User: The target is a phosphopantetheine-binding protein from Actinomycetes, with this sequence: MSVDVFAFLVDALKSMNYDTSSVTRETALGANGLELESLAVAEVSIQVEDAYGVRFDEDEAERLAMMTVGDLADEITARMGQK

The starting binder is a nanobody, numbered sequentially along its chain: EVQLVESGGGVVQPGGSLRLSCAASGFTLSDNNMYWYRQAAGIERELIASILRSGLTFYVDSVKGRFTISRDNSENTMYLQMNSLRAEDTGLYYCARIEPEPDPDYGYYEIKEIYWGQGTLVTVSS

Predicted complex (target, then binder):
């Protein structure tokens, strides 16, 4: 199991056919970046829960599109805690 | 040097309120994603609230509507306002910062450092 959450997210985005060749921690998930559609946001959330046991509820999922890839990786890491 | 100092803990009756502070030094608090954790006896530390550098906030279900995370950038200080306190909120409260490794792009790996404060004790009892 990988503990490198940023790399996991990049791989997930790539598997959904997003162009990840220039992704950094500062890359926005939404409008000014990758422009993830609501289905893609839902799929990322499912993959995150499956891989790390970290769940985002529906109110939180809407806010994922307001984050950068790095911010999301940090939030997932914080929620994993000391497991 | 990086330091986080929690304060504001104490003994309070159920239904009461406390405000915790996290004074940061050695870095700019608003440039970092910041977190509050708590640890009850015999249990692992658990995340309870997040404030991202953008200002976006997250809360775990057990504290939603009761706790509010905030920051004052001019004082380089983060706060946790805790209302409607319950016995199960008793524990040691820590502020934390996660600093990701800035490089490289591939083979991303462990976060270089997690900076913890010493904790401030909150006891909710009648």

Reply: Every structure and effect on binding here is predicted by a model, not measured.

User: What do the binder swaps Phe58Tyr/Pro100Val do?

Reply: This step scores above the starting design and becomes the baseline. In CDR2, Tyr58 still rests against target Glu60 and Arg63 but trades Met67 and Glu75 for Arg79, charged surroundings that may suit its hydroxyl. In CDR3, Val100 settles against target Arg25, which proline only grazes. Either swap could be responsible.

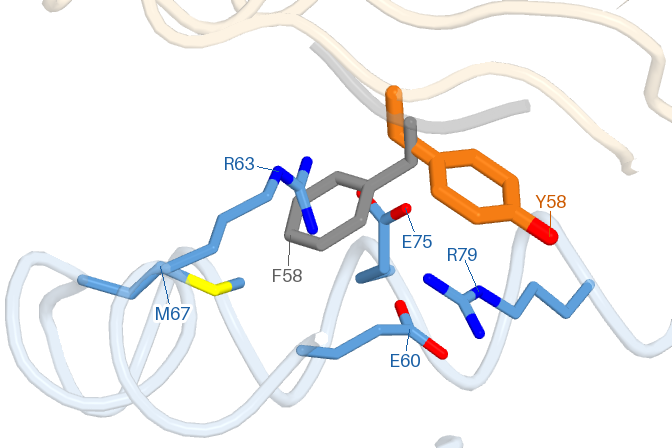
Phe58Tyr, with the old side chain gray, the new one orange, and target Glu60, Arg63, Met67, Glu75 and Arg79 blue. Only one of the repeated predictions is pictured each time, with dashes for its possible hydrogen bonds; the text follows the consensus of the predictions, so the two can differ.

User: What about Glu110Asp/Lys112Thr in CDR3?

Reply: It scores about level with the baseline, which stays. Asp110 keeps the salt bridge to target Arg25 and exchanges contact with Phe6 for a backbone hydrogen bond to the like-charged Asp4. Thr112 loses lysine's hydrogen bonds to target Ala73 and Thr77, suggesting they are dispensable.

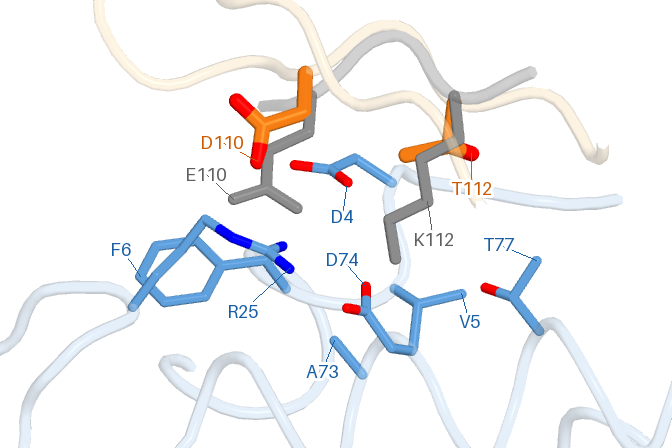
Glu110Asp/Lys112Thr beside target Asp4, Phe6, Arg25, Ala73 and Thr77.

User: And Leu52His/Tyr58Asp in CDR2?

Reply: That scores far below the baseline, with no reliable binding arrangement predicted. Leu52 normally covers target Met67 and Asp71, while Tyr58 lies against Glu60, Arg63 and Arg79. Histidine is more polar than leucine, and aspartate replaces a ring with negative charge near target Glu60, so both plausibly disrupt this patch.

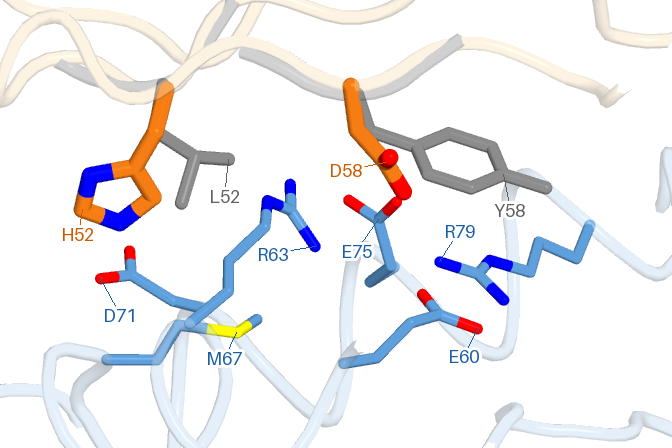
Leu52His/Tyr58Asp overlaid on the baseline pose, near target Glu60, Arg63, Met67 and Asp71.

User: How does Ile98Arg/Tyr109Lys fare?

Reply: It falls far below the baseline, and the binder's placement becomes uncertain. These CDR3 swaps remove Ile98 from target Asp74, Thr77 and Ala78, and Tyr109 from target Asp4 and Ala7. Flexible positive side chains may replace that packing poorly, despite the nearby acids.

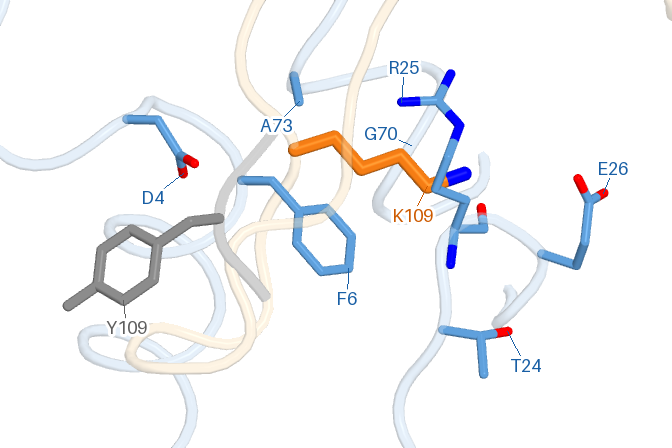
Tyr109Lys superimposed on the baseline pose, with target Asp4, Phe6 and Arg25.

User: What happens with Asn33Arg/Tyr109Asn?

Reply: The pair scores far below the baseline and yields no trustworthy pose. Asn33 in CDR1 hydrogen-bonds to target Asp71 and Asp74, and arginine may be too long to fit there. Binder position 109 also loses its ring, so the cause is not isolated.

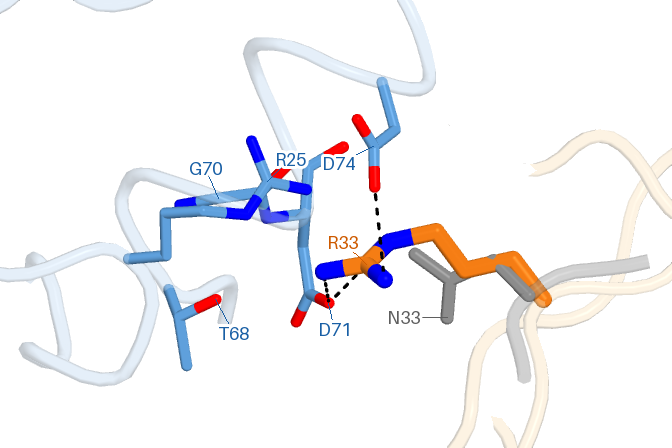
Asn33Arg near target Arg25, Asp71 and Asp74.

User: And Asn33Ser/Glu110Asp?

Reply: This scores below the baseline. Ser33, probably too short, loses the hydrogen bonds to target Asp71 and Asp74. Asp110 gives up target Phe6 and Arg25 and sits near the negative Asp4, while binder Tyr58 loses contact with target Glu60.

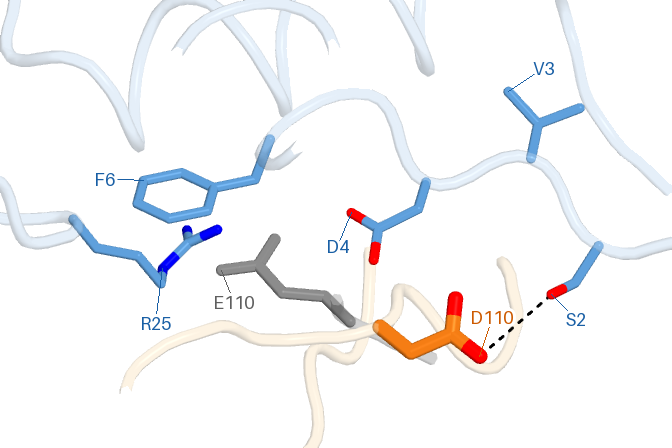
Glu110Asp with target Asp4, Phe6 and Arg25.

User: What does Thr57Tyr/Lys112Glu change?

Reply: It roughly ties the baseline and is not kept. Position 57 in CDR2 bonds to target Arg63 through its backbone, which tyrosine preserves. Glu112 loses lysine's hydrogen bonds but touches target Val5 and Thr77 and pairs with Arg25, perhaps offset by repulsion from Asp4.

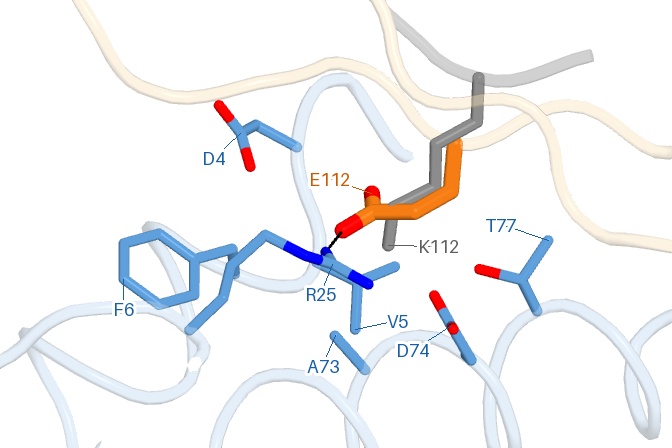
Lys112Glu among target Asp4, Val5, Arg25 and Thr77.

User: How about Tyr35Trp/Arg53Asn?

Reply: It scores above the baseline, and both swaps carry forward. The larger Trp35 ring in CDR1 covers target Asp74 as well as Ala78. Asn53 in CDR2 surrenders salt bridges to target Glu26 and Asp71, and binder Ser50 loses its hydrogen bond to target Glu75. Broader packing may compensate, but neither swap is isolated.

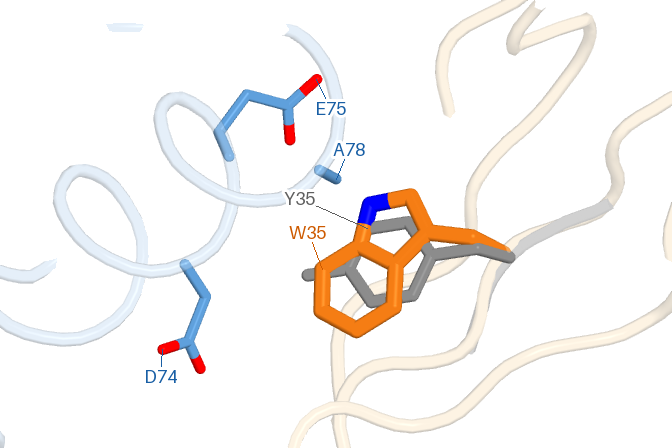
Tyr35Trp against target Asp74, Glu75 and Ala78.

User: What comes of Ile98Val/Glu110Asp?

Reply: The result is far below the baseline. The smaller Val98 keeps target Asp74 but no longer reaches Thr77 or Ala78. Asp110 loses target Phe6, Arg25 and the hydrogen bond to Asp4, and binder Lys112 lets go of target Thr77. Loosening both patches probably explains the drop.

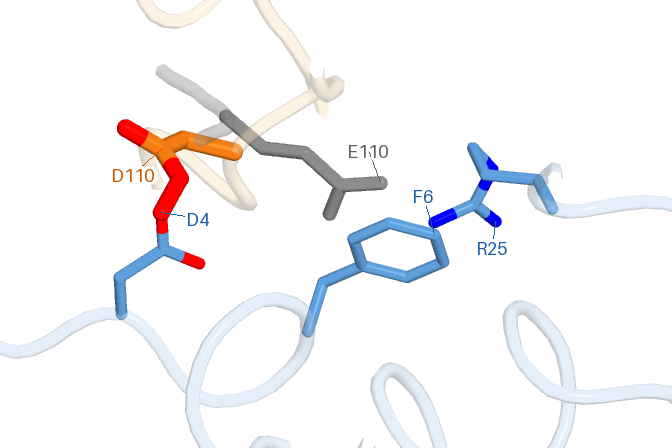
Glu110Asp alongside target Asp4, Phe6 and Arg25.

User: And Trp35Tyr/Lys112Ala?

Reply: It scores about even, so the baseline stands. Tyr35 keeps target Ala78 but loses Asp74, and Ala112 drops the hydrogen bond to target Thr77. New contacts may compensate, including binder Lys64 with target Asp59 and binder Ile114 with target Gly81 and Gln82. Tryptophan therefore seems optional at 35.

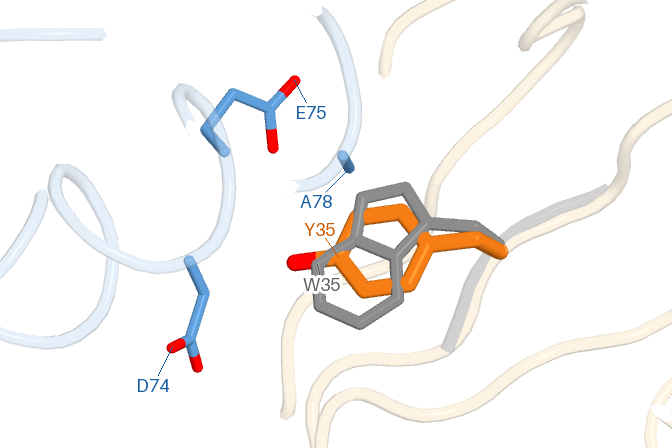
Trp35Tyr beside target Asp74, Glu75 and Ala78.

User: What about Leu52Ser/Glu110Thr?

Reply: This step lands far below the baseline, without a dependable docking. Serine likely cannot cover target Met67 as leucine does, and threonine lacks the charge for Glu110's salt bridge to target Arg25. Either loss could matter.

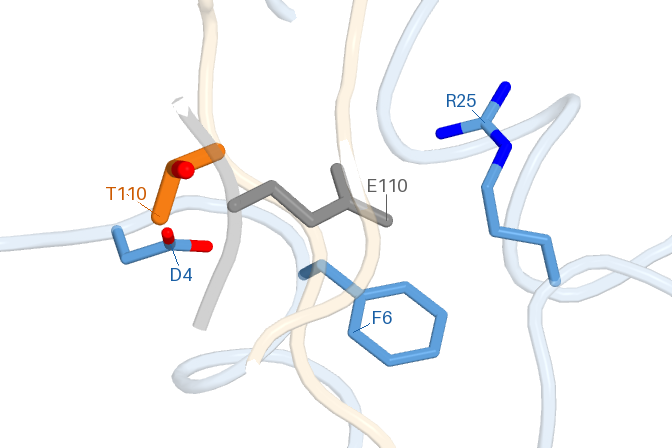
Glu110Thr placed on the baseline pose, near target Asp4, Phe6 and Arg25.

User: How does Tyr108Ile/Glu110Asp do?

Reply: It scores far below the baseline, leaving the complex uncertain. In the baseline, Tyr108 in CDR3 lies against target Phe6, Ala7 and Val10 and hydrogen-bonds to the backbone of Thr20. Isoleucine has neither ring nor hydroxyl, though shortening binder Glu110 may also contribute.

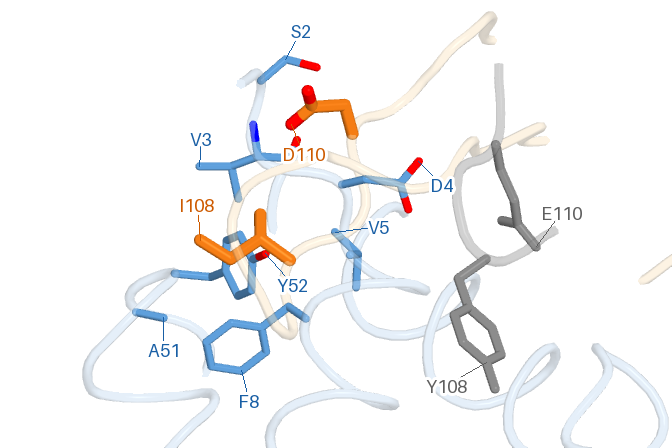
Tyr108Ile/Glu110Asp overlaid on the baseline pose, with target Asp4, Val5, Phe8 and Tyr52.

User: And Leu52Ile/Tyr108Phe?

Reply: These conservative swaps score far below the baseline, with no convincing placement. Isoleucine branches closer to the backbone and may fit target Met67 and Asp71 poorly, while phenylalanine lacks the hydroxyl for bonding to target Thr20. Hydrophobic character alone appears insufficient at one or both sites.

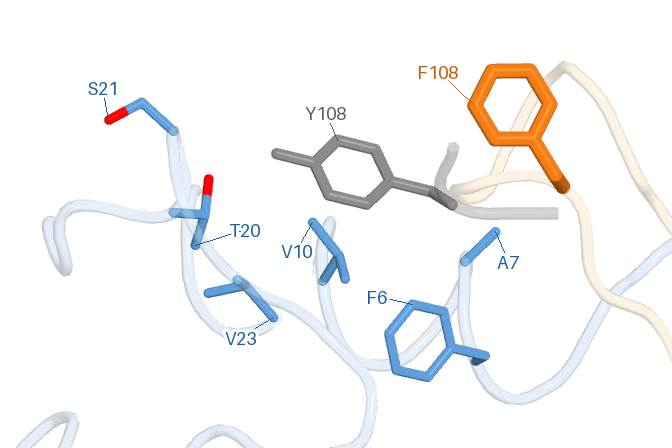
Tyr108Phe mapped onto the baseline pose, beside target Phe6, Ala7, Val10 and Thr20.

User: What does Asn33Ser/Tyr108Gly do?

Reply: It comes in far below the baseline. Ser33 loses the bonds to target Asp71 and Asp74, and Gly108, having no side chain, only brushes target Asp4 and Ala7. Binder Tyr109 shifts onto target Phe6 and Arg25, apparently without making up the loss.

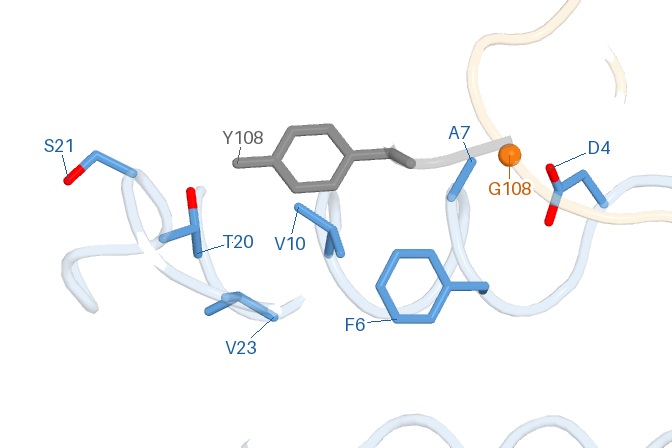
Tyr108Gly near target Asp4, Phe6, Ala7, Val10 and Thr20.

User: How about Glu101Arg/Glu110Asp?

Reply: This scores above the baseline and replaces it. In CDR3, Arg101 lies against target Arg25, where Glu101 has no stable contact. Asp110 leaves target Arg25 and hydrogen-bonds to the backbone of Val5 and Phe6, while binder Glu99 takes over the salt bridge. Since earlier pairs containing Asp110 bring no gain, the benefit may depend on this joint rearrangement.

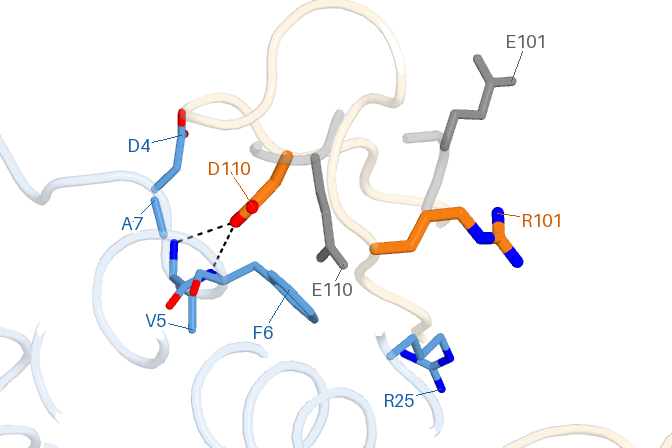
Glu101Arg/Glu110Asp with target Asp4, Val5, Phe6 and Arg25.

User: What happens with Val100Leu/Tyr109Trp?

Reply: The design scores far below the baseline, and its pose is unreliable. Val100 nestles against target Ala73 and Thr77, with backbone hydrogen bonds to Arg25 and Asp74, so a longer leucine may displace the loop. Tyr109 only skims target Asp4, but tryptophan's bulk could also interfere.

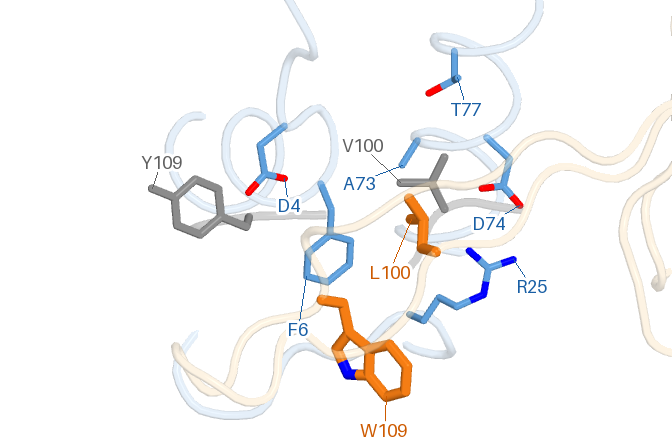
Val100Leu/Tyr109Trp among target Asp4, Arg25, Ala73, Asp74 and Thr77.

User: And Ser50Ile/Tyr108Arg?

Reply: That falls far below the baseline, with no well-defined complex. Ser50 in CDR2 hardly meets target Arg63 and Glu75, and Tyr108 now only grazes target Asp4 and Ala7. These light contacts do not explain the drop.

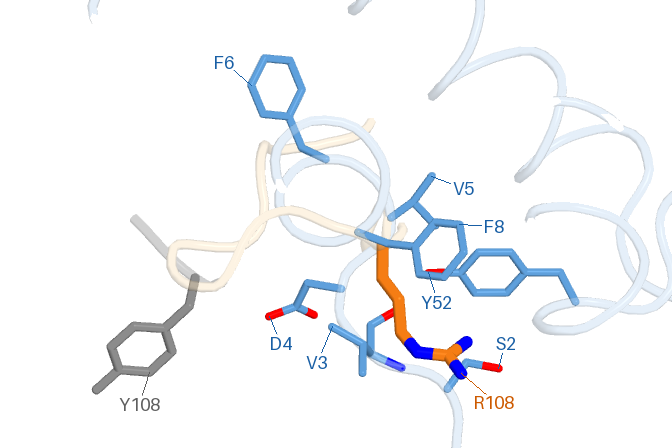
Tyr108Arg superimposed on the baseline pose, near target Asp4, Phe6, Phe8 and Tyr52.

User: What about Glu99Arg/Tyr109Asn?

Reply: It scores on a par with the baseline and is not adopted. Arg99 stays against target Arg25, although like charges replace the salt bridge, and Asn109 touches target Asp4. That bridge seems dispensable, and tolerance of Asn109 hints that Asn33Arg drives the earlier drop, albeit on a different baseline.

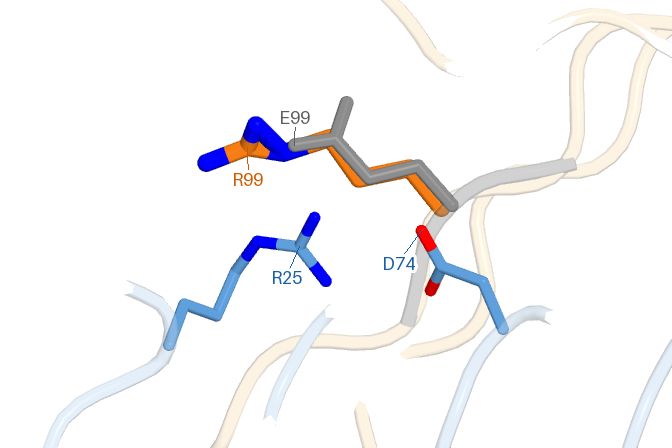
Glu99Arg beside target Arg25 and Asp74.

User: How does Thr57Glu/Ile98Tyr fare?

Reply: It scores far below the baseline. Glu57 retains the backbone bond to target Arg63, while Tyr98 keeps target Thr77 and Ala78 and adds hydrogen bonds to the backbone of Asp74 and Ala78. The contacts leave the loss unexplained, though ring bulk or extra charge near an acidic surface might contribute.

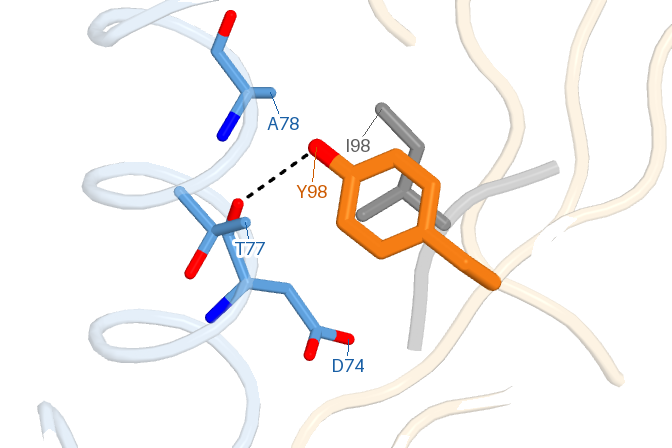
Ile98Tyr against target Asp74, Thr77 and Ala78.

User: Which design is best overall?

Reply: The one carrying Tyr35Trp/Arg53Asn/Phe58Tyr/Pro100Val/Glu101Arg/Glu110Asp, which scores far above the start and has a confidently predicted interface.

Its sequence is: EVQLVESGGGVVQPGGSLRLSCAASGFTLSDNNMWWYRQAAGIERELIASILNSGLTYYVDSVKGRFTISRDNSENTMYLQMNSLRAEDTGLYYCARIEVRPDPDYGYYDIKEIYWGQGTLVTVSS

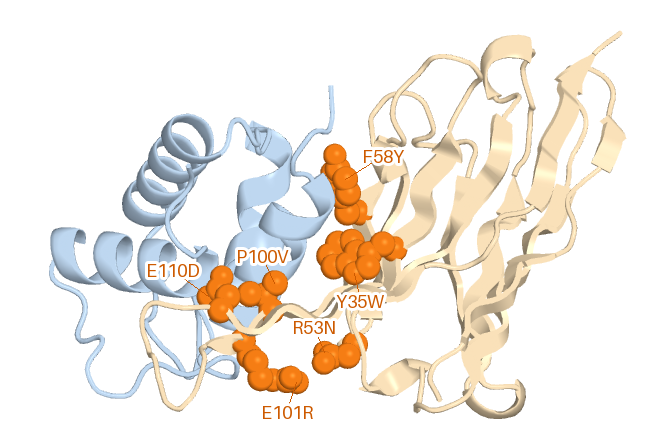
The final complex, with the target pale blue, the binder pale orange and side chains that differ from the start as orange spheres.

User: What does this target want from a binder?

Reply: The predictions favor a close fit along the target helix spanning Asp71 to Arg79. That means binder Asn33 for hydrogen bonds to its aspartates, an aromatic ring at 35, and branched, nonpolar Ile98 and Val100. Binder Leu52 covers target Met67, and a ring at 58 lies against target Glu60 and Arg63. Framework Tyr37 and Leu47 also meet target Ala78, though neither is varied.

Around target Phe6 and Arg25, the predictions favor binder Arg101 together with Asp110, and retaining Tyr108. Binder positions 99 and 112 appear more forgiving.

Pairs that resize binder residues 33 or 98, replace Leu52 or Tyr108, enlarge Val100 or put an acid at 58 all score below their baselines. Those are the swaps to avoid, although each comes with a partner, so individual preferences remain inferences.